# Designing a minibinder against Thoeris ThsB, mutation by mutation

The target is the Thoeris protein ThsB, a TIR-like domain-containing protein from Rhodobacterales.

Target sequence: MRRLFLSFQMEDKKQVDGVRLMKWNKNMDLEFYDESVRVAYKSTNADYIKRNIREKIRRCSATVCFLGGTTHQSEWVNWELQASREFGNDILLMGLANGPQRLKLPAAVADQTWWLWEPDRLAKFAE

Starting minibinder: EEEEIRKAIEYFNSLPIDEAADALEYFLEFFKASPPKDPKRRRFLIRLFLILKRALIRRKRREQ

The predicted pose of the binder on its target:
Amino acid sequence: MRRLFLSFQMEDKKQVDGVRLMKWNKNMDLEFYDESVRVAYKSTNADYIKRNIREKIRRCSATVCFLGGTTHQSEWVNWELQASREFGNDILLMGLANGPQRLKLPAAVADQTWWLWEPDRLAKFAE
Amino acid sequence: EEEEIRKAIEYFNSLPIDEAADALEYFLEFFKASPPKDPKRRRFLIRLFLILKRALIRRKRREQ
């Protein structure tokens, strides 16, 4: 069982909460940074928040990015994916259920394959 | 299986009541859109949904 970091836009949080309730893996250990402490990417508080998020990503062996139509525009998601690659985490890119069938990827992972919503793939990735 | 339900209830109860309600609605939508292939997993998720829905109703009564 591996520890997963979840990267997503806060506007998609309610959908991700639904995914967490589904328990696609027996004991998915899910980590994400609380929206209430996130600030503008270039603010003076960003360095403190980034250090905390990097530590959480470092403690994970894998990262799942849930993709909505505007996720590619999120500087925070892109930064989290960059950090995930720096730490060598496996990365899964998956569209949200009933989300767009075509979408753009964050720049950090633009060269990678993404998948439409597929619960069994998510569960296998968490193993 | 019982441990998974307990952990799900703990997470569910950690959410504000309006967020819990939204998350449960999305749970149902995701299940309908892409049910797990394994019949045991499908039955488990249906049971879990019903447990969480009853818990939400009880929370709404207490918080009114």

All the structures and outcomes here are computed predictions, and none comes from an experiment.

## Candidate 1: E4→Q and K7→E

The first candidate makes E4→Q and K7→E in the binder's first helix, and the pair is predicted to improve binding. The starting design has no reliable placement on the target, while this one settles into position. Q4 rests against the target's K26, and E7 forms a salt bridge with the target's K23.

Replacing a lysine with a glutamate beside a target lysine is a plausible way to gain attraction, although the two mutations arrive together and neither can take the credit. Both are carried forward.

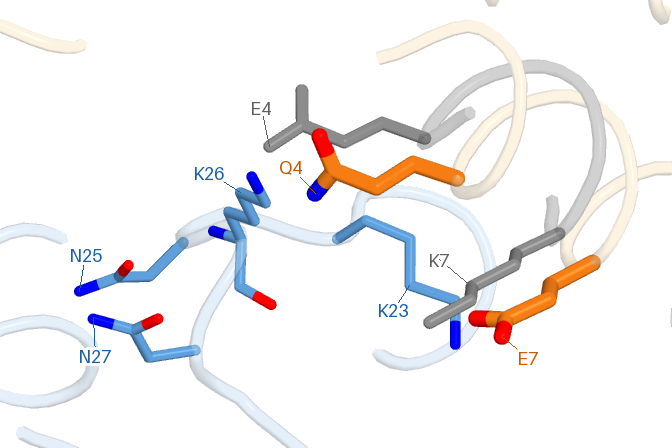
E4→Q and K7→E near target residues K23, N25, K26 and N27, with old side chains in gray, new ones in orange and the target's residues in blue. In every panel, a dashed line is a polar contact in that particular model; a bond that most other predictions lack is treated as absent in the text.

## Candidate 2: D22→H and Y26→F

With D22→H and Y26→F in the second helix, predicted affinity falls. In the best design so far, D22 makes a salt bridge with the target's K14, and Y26 lies against that lysine and the neighboring Q15. The candidate can no longer be placed with confidence.

Histidine gives up the negative charge that suits K14, and phenylalanine removes a hydroxyl from a polar neighborhood. Either could contribute, and both are dropped.

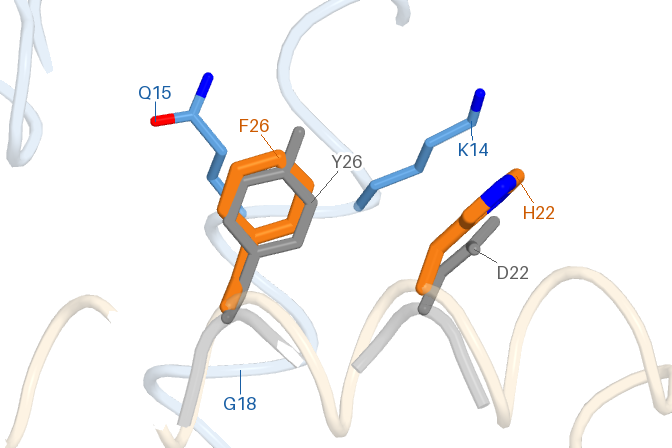
D22→H and Y26→F, shown with the target's K14, Q15 and G18.

## Candidate 3: Y11→F

Y11→F, in the first helix, scores above the best design so far. The tyrosine hydrogen-bonds to the target's D17 and R20 and lies against both, as well as L21. Phenylalanine keeps that packing without the hydrogen bonds. Elsewhere, the binder's Q4 loses touch with the target's K26.

The contacts alone don't explain the gain. One possibility is that the hydroxyl's bonds do not repay the cost of taking it out of water, so the bare ring serves better. F11 stays.

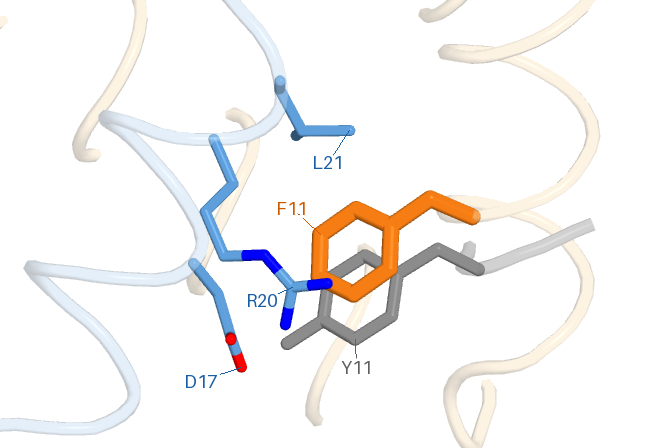
Y11→F beside the target's D17, R20 and L21.

## Candidate 4: Y26→G

Next comes Y26→G in the second helix, and the modelled interaction gets weaker. The tyrosine ring covers the target's K14 and Q15, whereas glycine only grazes those residues and G18. Farther along the helix, the binder's F30 picks up the target's L96, and the binder's A33 reaches A97.

Those additions apparently fail to make up for the missing ring in this design. Glycine also tends to destabilize helices, which may add to the cost. The design keeps Y26.

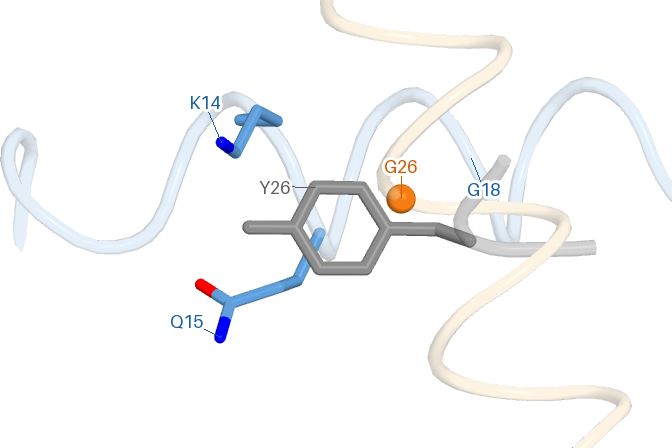
Y26→G with target residues K14, Q15 and G18.

## Candidate 5: L15→E and D22→I

Combining L15→E with D22→I is predicted to impair binding severely. L15, in the loop after the first helix, has only a glancing contact with the target's K13 and D17, while D22 pairs with the target's K14. After the changes, the binder has no dependable position on the target.

As in candidate 2, the charge facing K14 is gone, which hints that it matters at this stage. But D22 again changes alongside another residue, and a glutamate near the target's D17 could be unfavorable too. Neither mutation is kept.

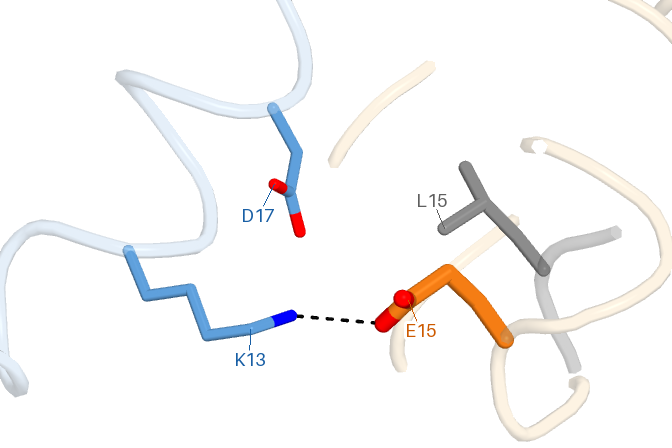
L15→E near the target's K13 and D17.

## Candidate 6: P36→F

P36→F, in the loop after the second helix, leaves predicted affinity essentially unchanged. Proline just brushes the target's W24 and D120, and phenylalanine settles against both of them and P119. Meanwhile, the binder's F30 trades its contact with the target's M22 for one with L96.

The extra packing may be offset by that shift, or by the loss of proline's rigidity in the loop. P36 remains.

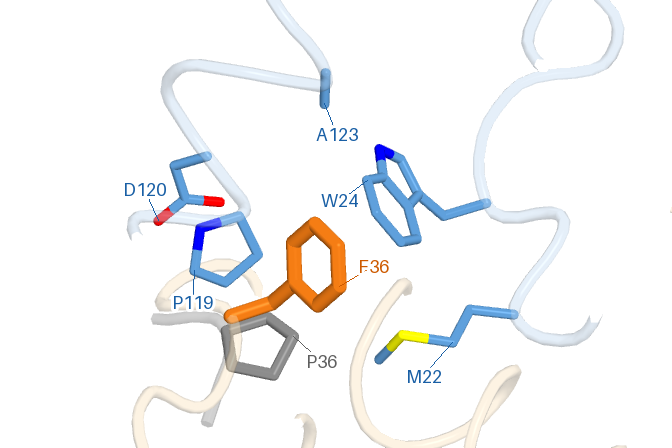
P36→F among target residues M22, W24, P119, D120 and A123.

## Candidate 7: Q4→E and L52→I

The pair Q4→E and L52→I scores far below the best design so far. Q4 hydrogen-bonds to the backbone of the target's K23, but glutamate loses that bond and only skims W24. In the third helix, L52 sits against the target's L21, which isoleucine hardly reaches. The binder's F12 also comes away from L21.

Glutamate lacks glutamine's hydrogen-bond donor, and isoleucine branches closer to the backbone than leucine does. The damage could come from either site, though the loosening around L21 is a plausible cause. Both mutations are discarded.

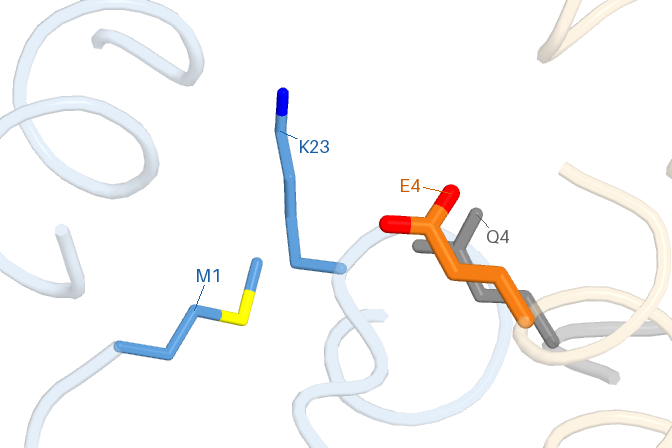
Q4→E, drawn with the target's M1 and K23.

## Candidate 8: F27→L

When F27→L is made in the second helix, predicted affinity falls sharply. Phenylalanine spans the target's L21 and M22, two adjacent hydrophobic side chains. Leucine holds on to M22 but loses L21.

This is a single mutation, so the effect belongs to position 27. Being hydrophobic is apparently not enough here, and the reach and flat shape of the ring seem to matter. F27 is retained.

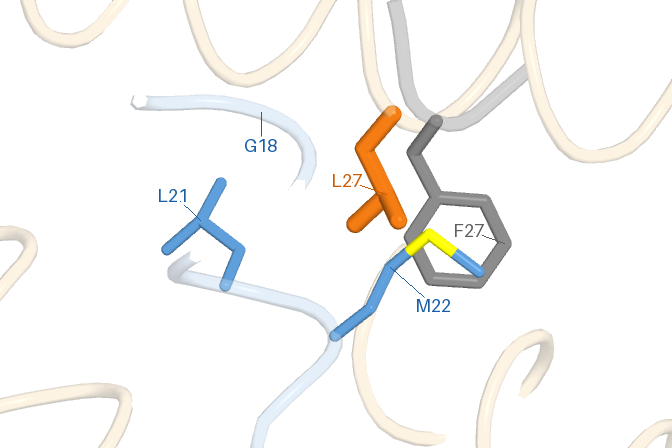
F27→L facing the target's G18, L21 and M22.

## Candidate 9: F27→R and K37→L

For F27→R together with K37→L, the predicted effect is strongly negative. Beforehand, F27 covers the target's L21 and M22, and the loop residue K37 makes faint contact with the target's D120. Afterward, the complex has no trustworthy arrangement.

Arginine brings a charge to a greasy patch, and candidate 8 has already shown this position to be sensitive. That makes F27→R the likelier cause, though K37→L is never tried alone. Neither goes forward.

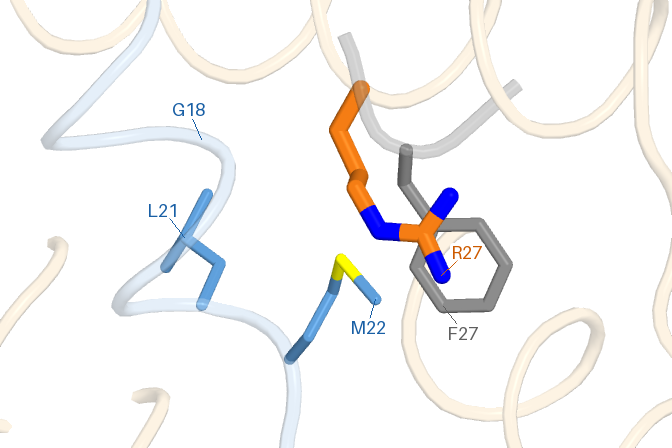
F27→R with target residues G18, L21 and M22.

## Candidate 10: F30→L and R41→I

This candidate makes F30→L in the second helix and R41→I in the third, and the modelled interaction gets stronger. F30 lies among the target's Q15, G18, V19, M22, A97 and W117. Leucine keeps all of these except Q15 and adds a backbone hydrogen bond with W117. R41 hydrogen-bonds to the backbone of the target's M22 and K23 and leans on W24, while isoleucine keeps only the W24 contact.

Elsewhere, the binder's Q4 regains the target's K26, its S34 meets W117, and its P36 meets P119. A smaller residue at 30 may let the following loop sit closer, and isoleucine is a natural partner for a tryptophan ring. Their separate contributions are unknown, and both are carried forward.

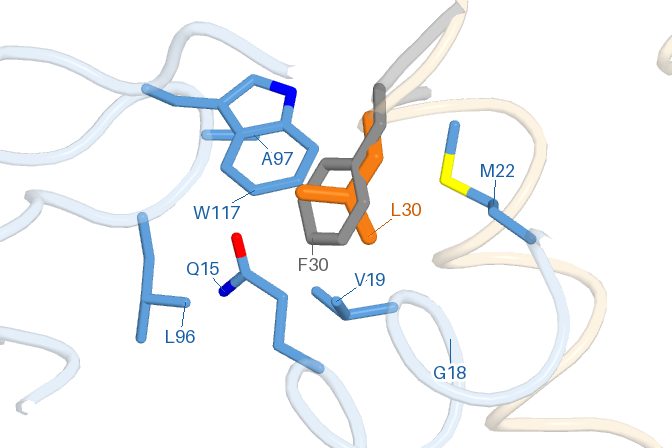
F30→L surrounded by the target's Q15, G18, V19, M22, L96, A97 and W117.

## Candidate 11: F27→W

F27→W scores well below the best design so far, a large drop. Tryptophan touches the target's L21 and M22 just as phenylalanine does, and the binder's L48 even gains a contact with M22. However, the binder's L30 loses the target's A97, and its S34 loses W117.

The larger ring may prop the end of the second helix away from the target. Taken with the leucine and arginine variants, this suggests that the site needs a hydrophobic group of quite specific size. F27 stays.

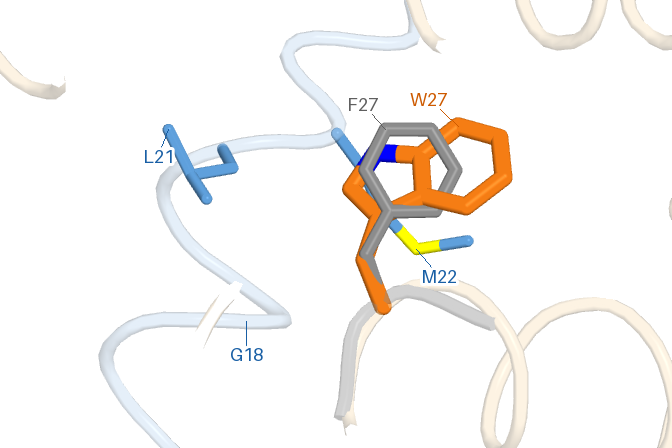
F27→W next to the target's G18, L21 and M22.

## Candidate 12: Q4→L and L24→F

With Q4→L and L24→F, the predicted effect is neutral. Q4 hydrogen-bonds to the backbone of the target's K23 and rests against K23 and K26. Leucine cannot make that bond, but it lies along the target's loop from K23 to K26. At binder position 24, in the second helix, both side chains are on the fringe of the target's L21.

Broader packing may stand in for the hydrogen bond, unless the two mutations are canceling each other. Neither is adopted.

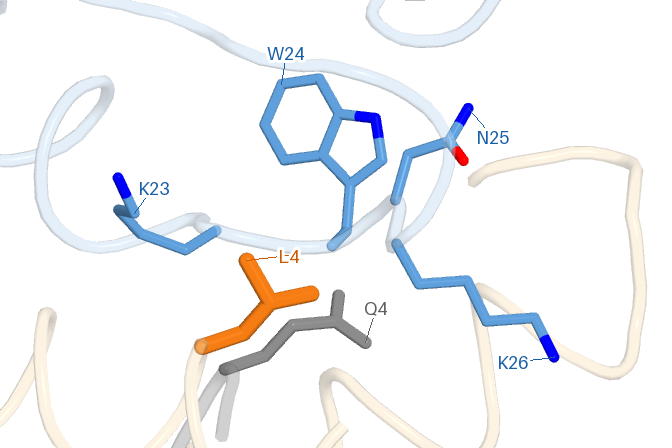
Q4→L alongside the target's K23, W24, N25 and K26.

## Candidate 13: F11→L

F11→L scores about level with the best design so far. Leucine keeps phenylalanine's contacts with the target's R20 and L21 but no longer reaches D17.

Position 11 therefore seems more forgiving than position 27, where the same substitution is costly. Nonpolar contact with L21 and the side of R20 may be most of what it needs. With no gain, F11 is kept.

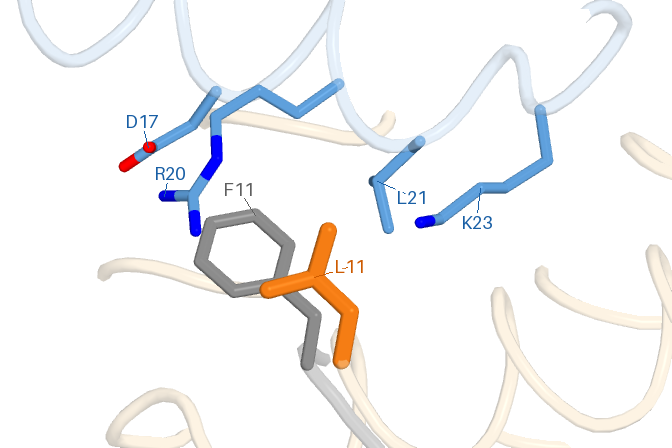
F11→L with target residues D17, R20, L21 and K23.

## Candidate 14: F11→V and E19→R

Making F11→V and E19→R together is predicted to impair binding. Like leucine, valine keeps the target's R20 and L21 and loses D17. In the second helix, E19 forms a salt bridge with the target's K13 while sitting near the like-charged D17. Arginine reverses this, pairing with D17 and facing the positive K13. The binder's F12 also loses the target's L21, and its P36 loses P119.

The charge swap exchanges one conflict for another, and valine is both short and a poorer helix former. The contacts don't single out either mutation, and both are dropped.

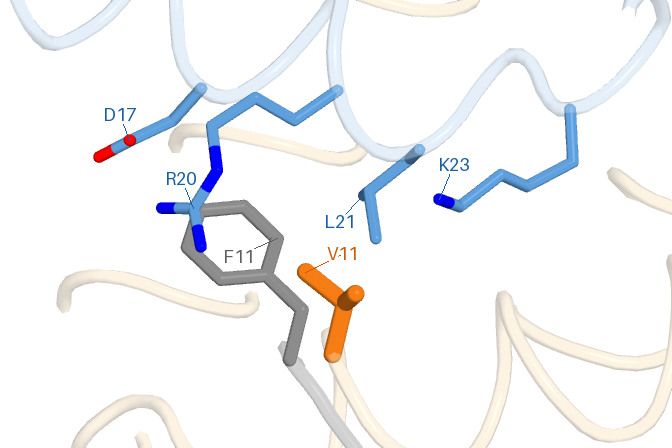
F11→V near the target's D17, R20, L21 and K23.

## Candidate 15: E7→K

E7→K restores the starting residue, and predicted affinity holds roughly steady. By now, E7 touches the target's K23 without forming a salt bridge. Lysine finds a different partner, making a salt bridge with the target's D29, while the binder's L30 slips off the target's A97.

With both a positive and a negative target residue in reach, position 7 appears to accept either charge. The salt bridge seen in candidate 1 is not something this design seems to depend on. E7 remains.

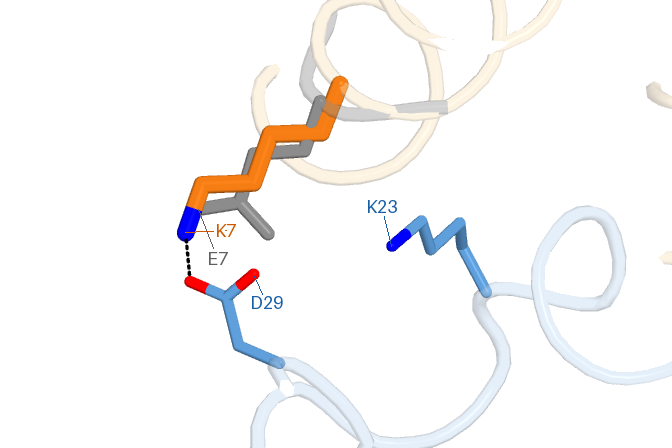
E7→K, shown with the target's K23 and D29.

## Candidate 16: Y26→G

Y26→G is tried again, now in a design carrying L30 and I41, and predicted affinity rises. As before, the ring's packing against the target's K14 and Q15 gives way to slight contact with K14, Q15 and G18. This time, the binder's E29 leaves the target's N98 to form a salt bridge with K14 and a hydrogen bond with Q15. The binder's A33 reaches the target's A97 as L30 lets go of it, and D22 loses its salt bridge with K14.

Removing the ring seems to open room for E29, a rearrangement that does not appear in candidate 4. The two backgrounds differ only by F30→L and R41→I, so one or both presumably change what glycine can offer. G26 is carried forward.

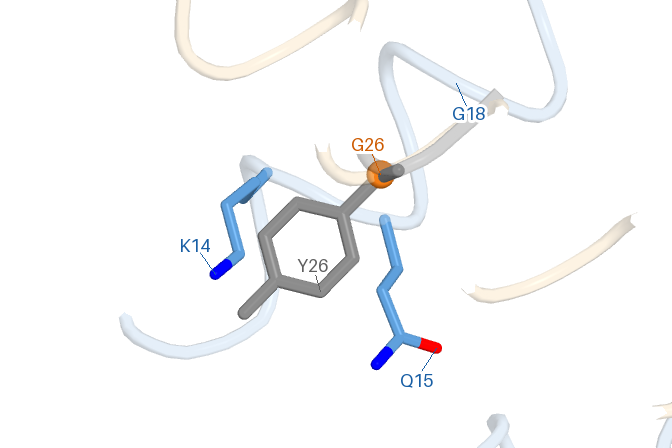
Y26→G in the design carrying L30 and I41, with the target's K14, Q15 and G18.

## What the predictions favor against ThsB

Candidate 16 is the best design overall, carrying E4→Q, K7→E, Y11→F, Y26→G, F30→L and R41→I. It scores far above the starting design, and its interface is modelled with confidence.

Final sequence: EEEQIREAIEFFNSLPIDEAADALEGFLELFKASPPKDPKIRRFLIRLFLILKRALIRRKRREQ

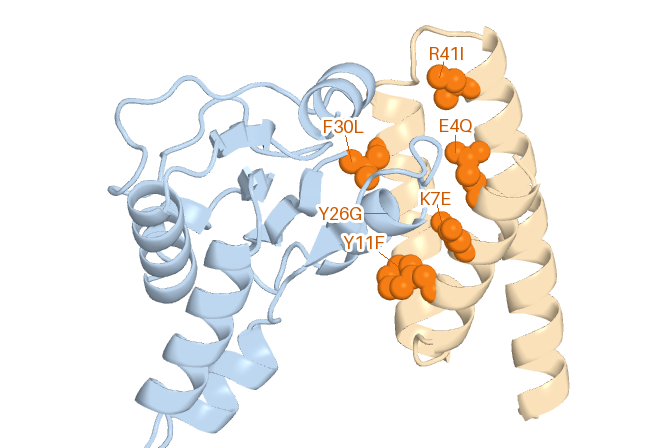
The final complex, with the target in pale blue, the binder in pale orange and the side chains that differ from the start as orange spheres.

The predictions favor close hydrophobic cover of the target's L21, M22 and W24. The binder's F27 spans L21 and M22 and is the clearest requirement, since leucine and tryptophan each fare far worse. F11, F12 and L52 also surround L21, with phenylalanine or leucine serving at position 11. I41, F44 and L45 gather around W24, and L45 reaches M22 as well.

Next to this patch, the binder's L30 fits among the target's Q15, G18, V19, M22 and W117, with a backbone hydrogen bond to W117. Its A33, S34, P36 and K37 continue along the target's A97, W117, P119 and D120, and extra bulk at position 36 brings no predicted benefit.

At the edges, the favored design presents acidic side chains to the target's lysines: E19 to K13, and E25 and E29 to K14, with D22 close by. Glycine at binder position 26 is favored only in the design carrying L30 and I41. The binder's Q4 hydrogen-bonds to the backbone of the target's K23 and W24, though leucine appears tolerable there, and position 7 takes either charge.

The predictions argue against resizing F27 or giving it a charge, and, less directly, against loosening the packing around the target's L21 or stripping negative charge from beside K14. They also give no reason to preserve every hydrogen bond, because the design improves as nonpolar side chains replace the hydrogen-bonding ones at positions 11 and 41, the latter together with F30→L.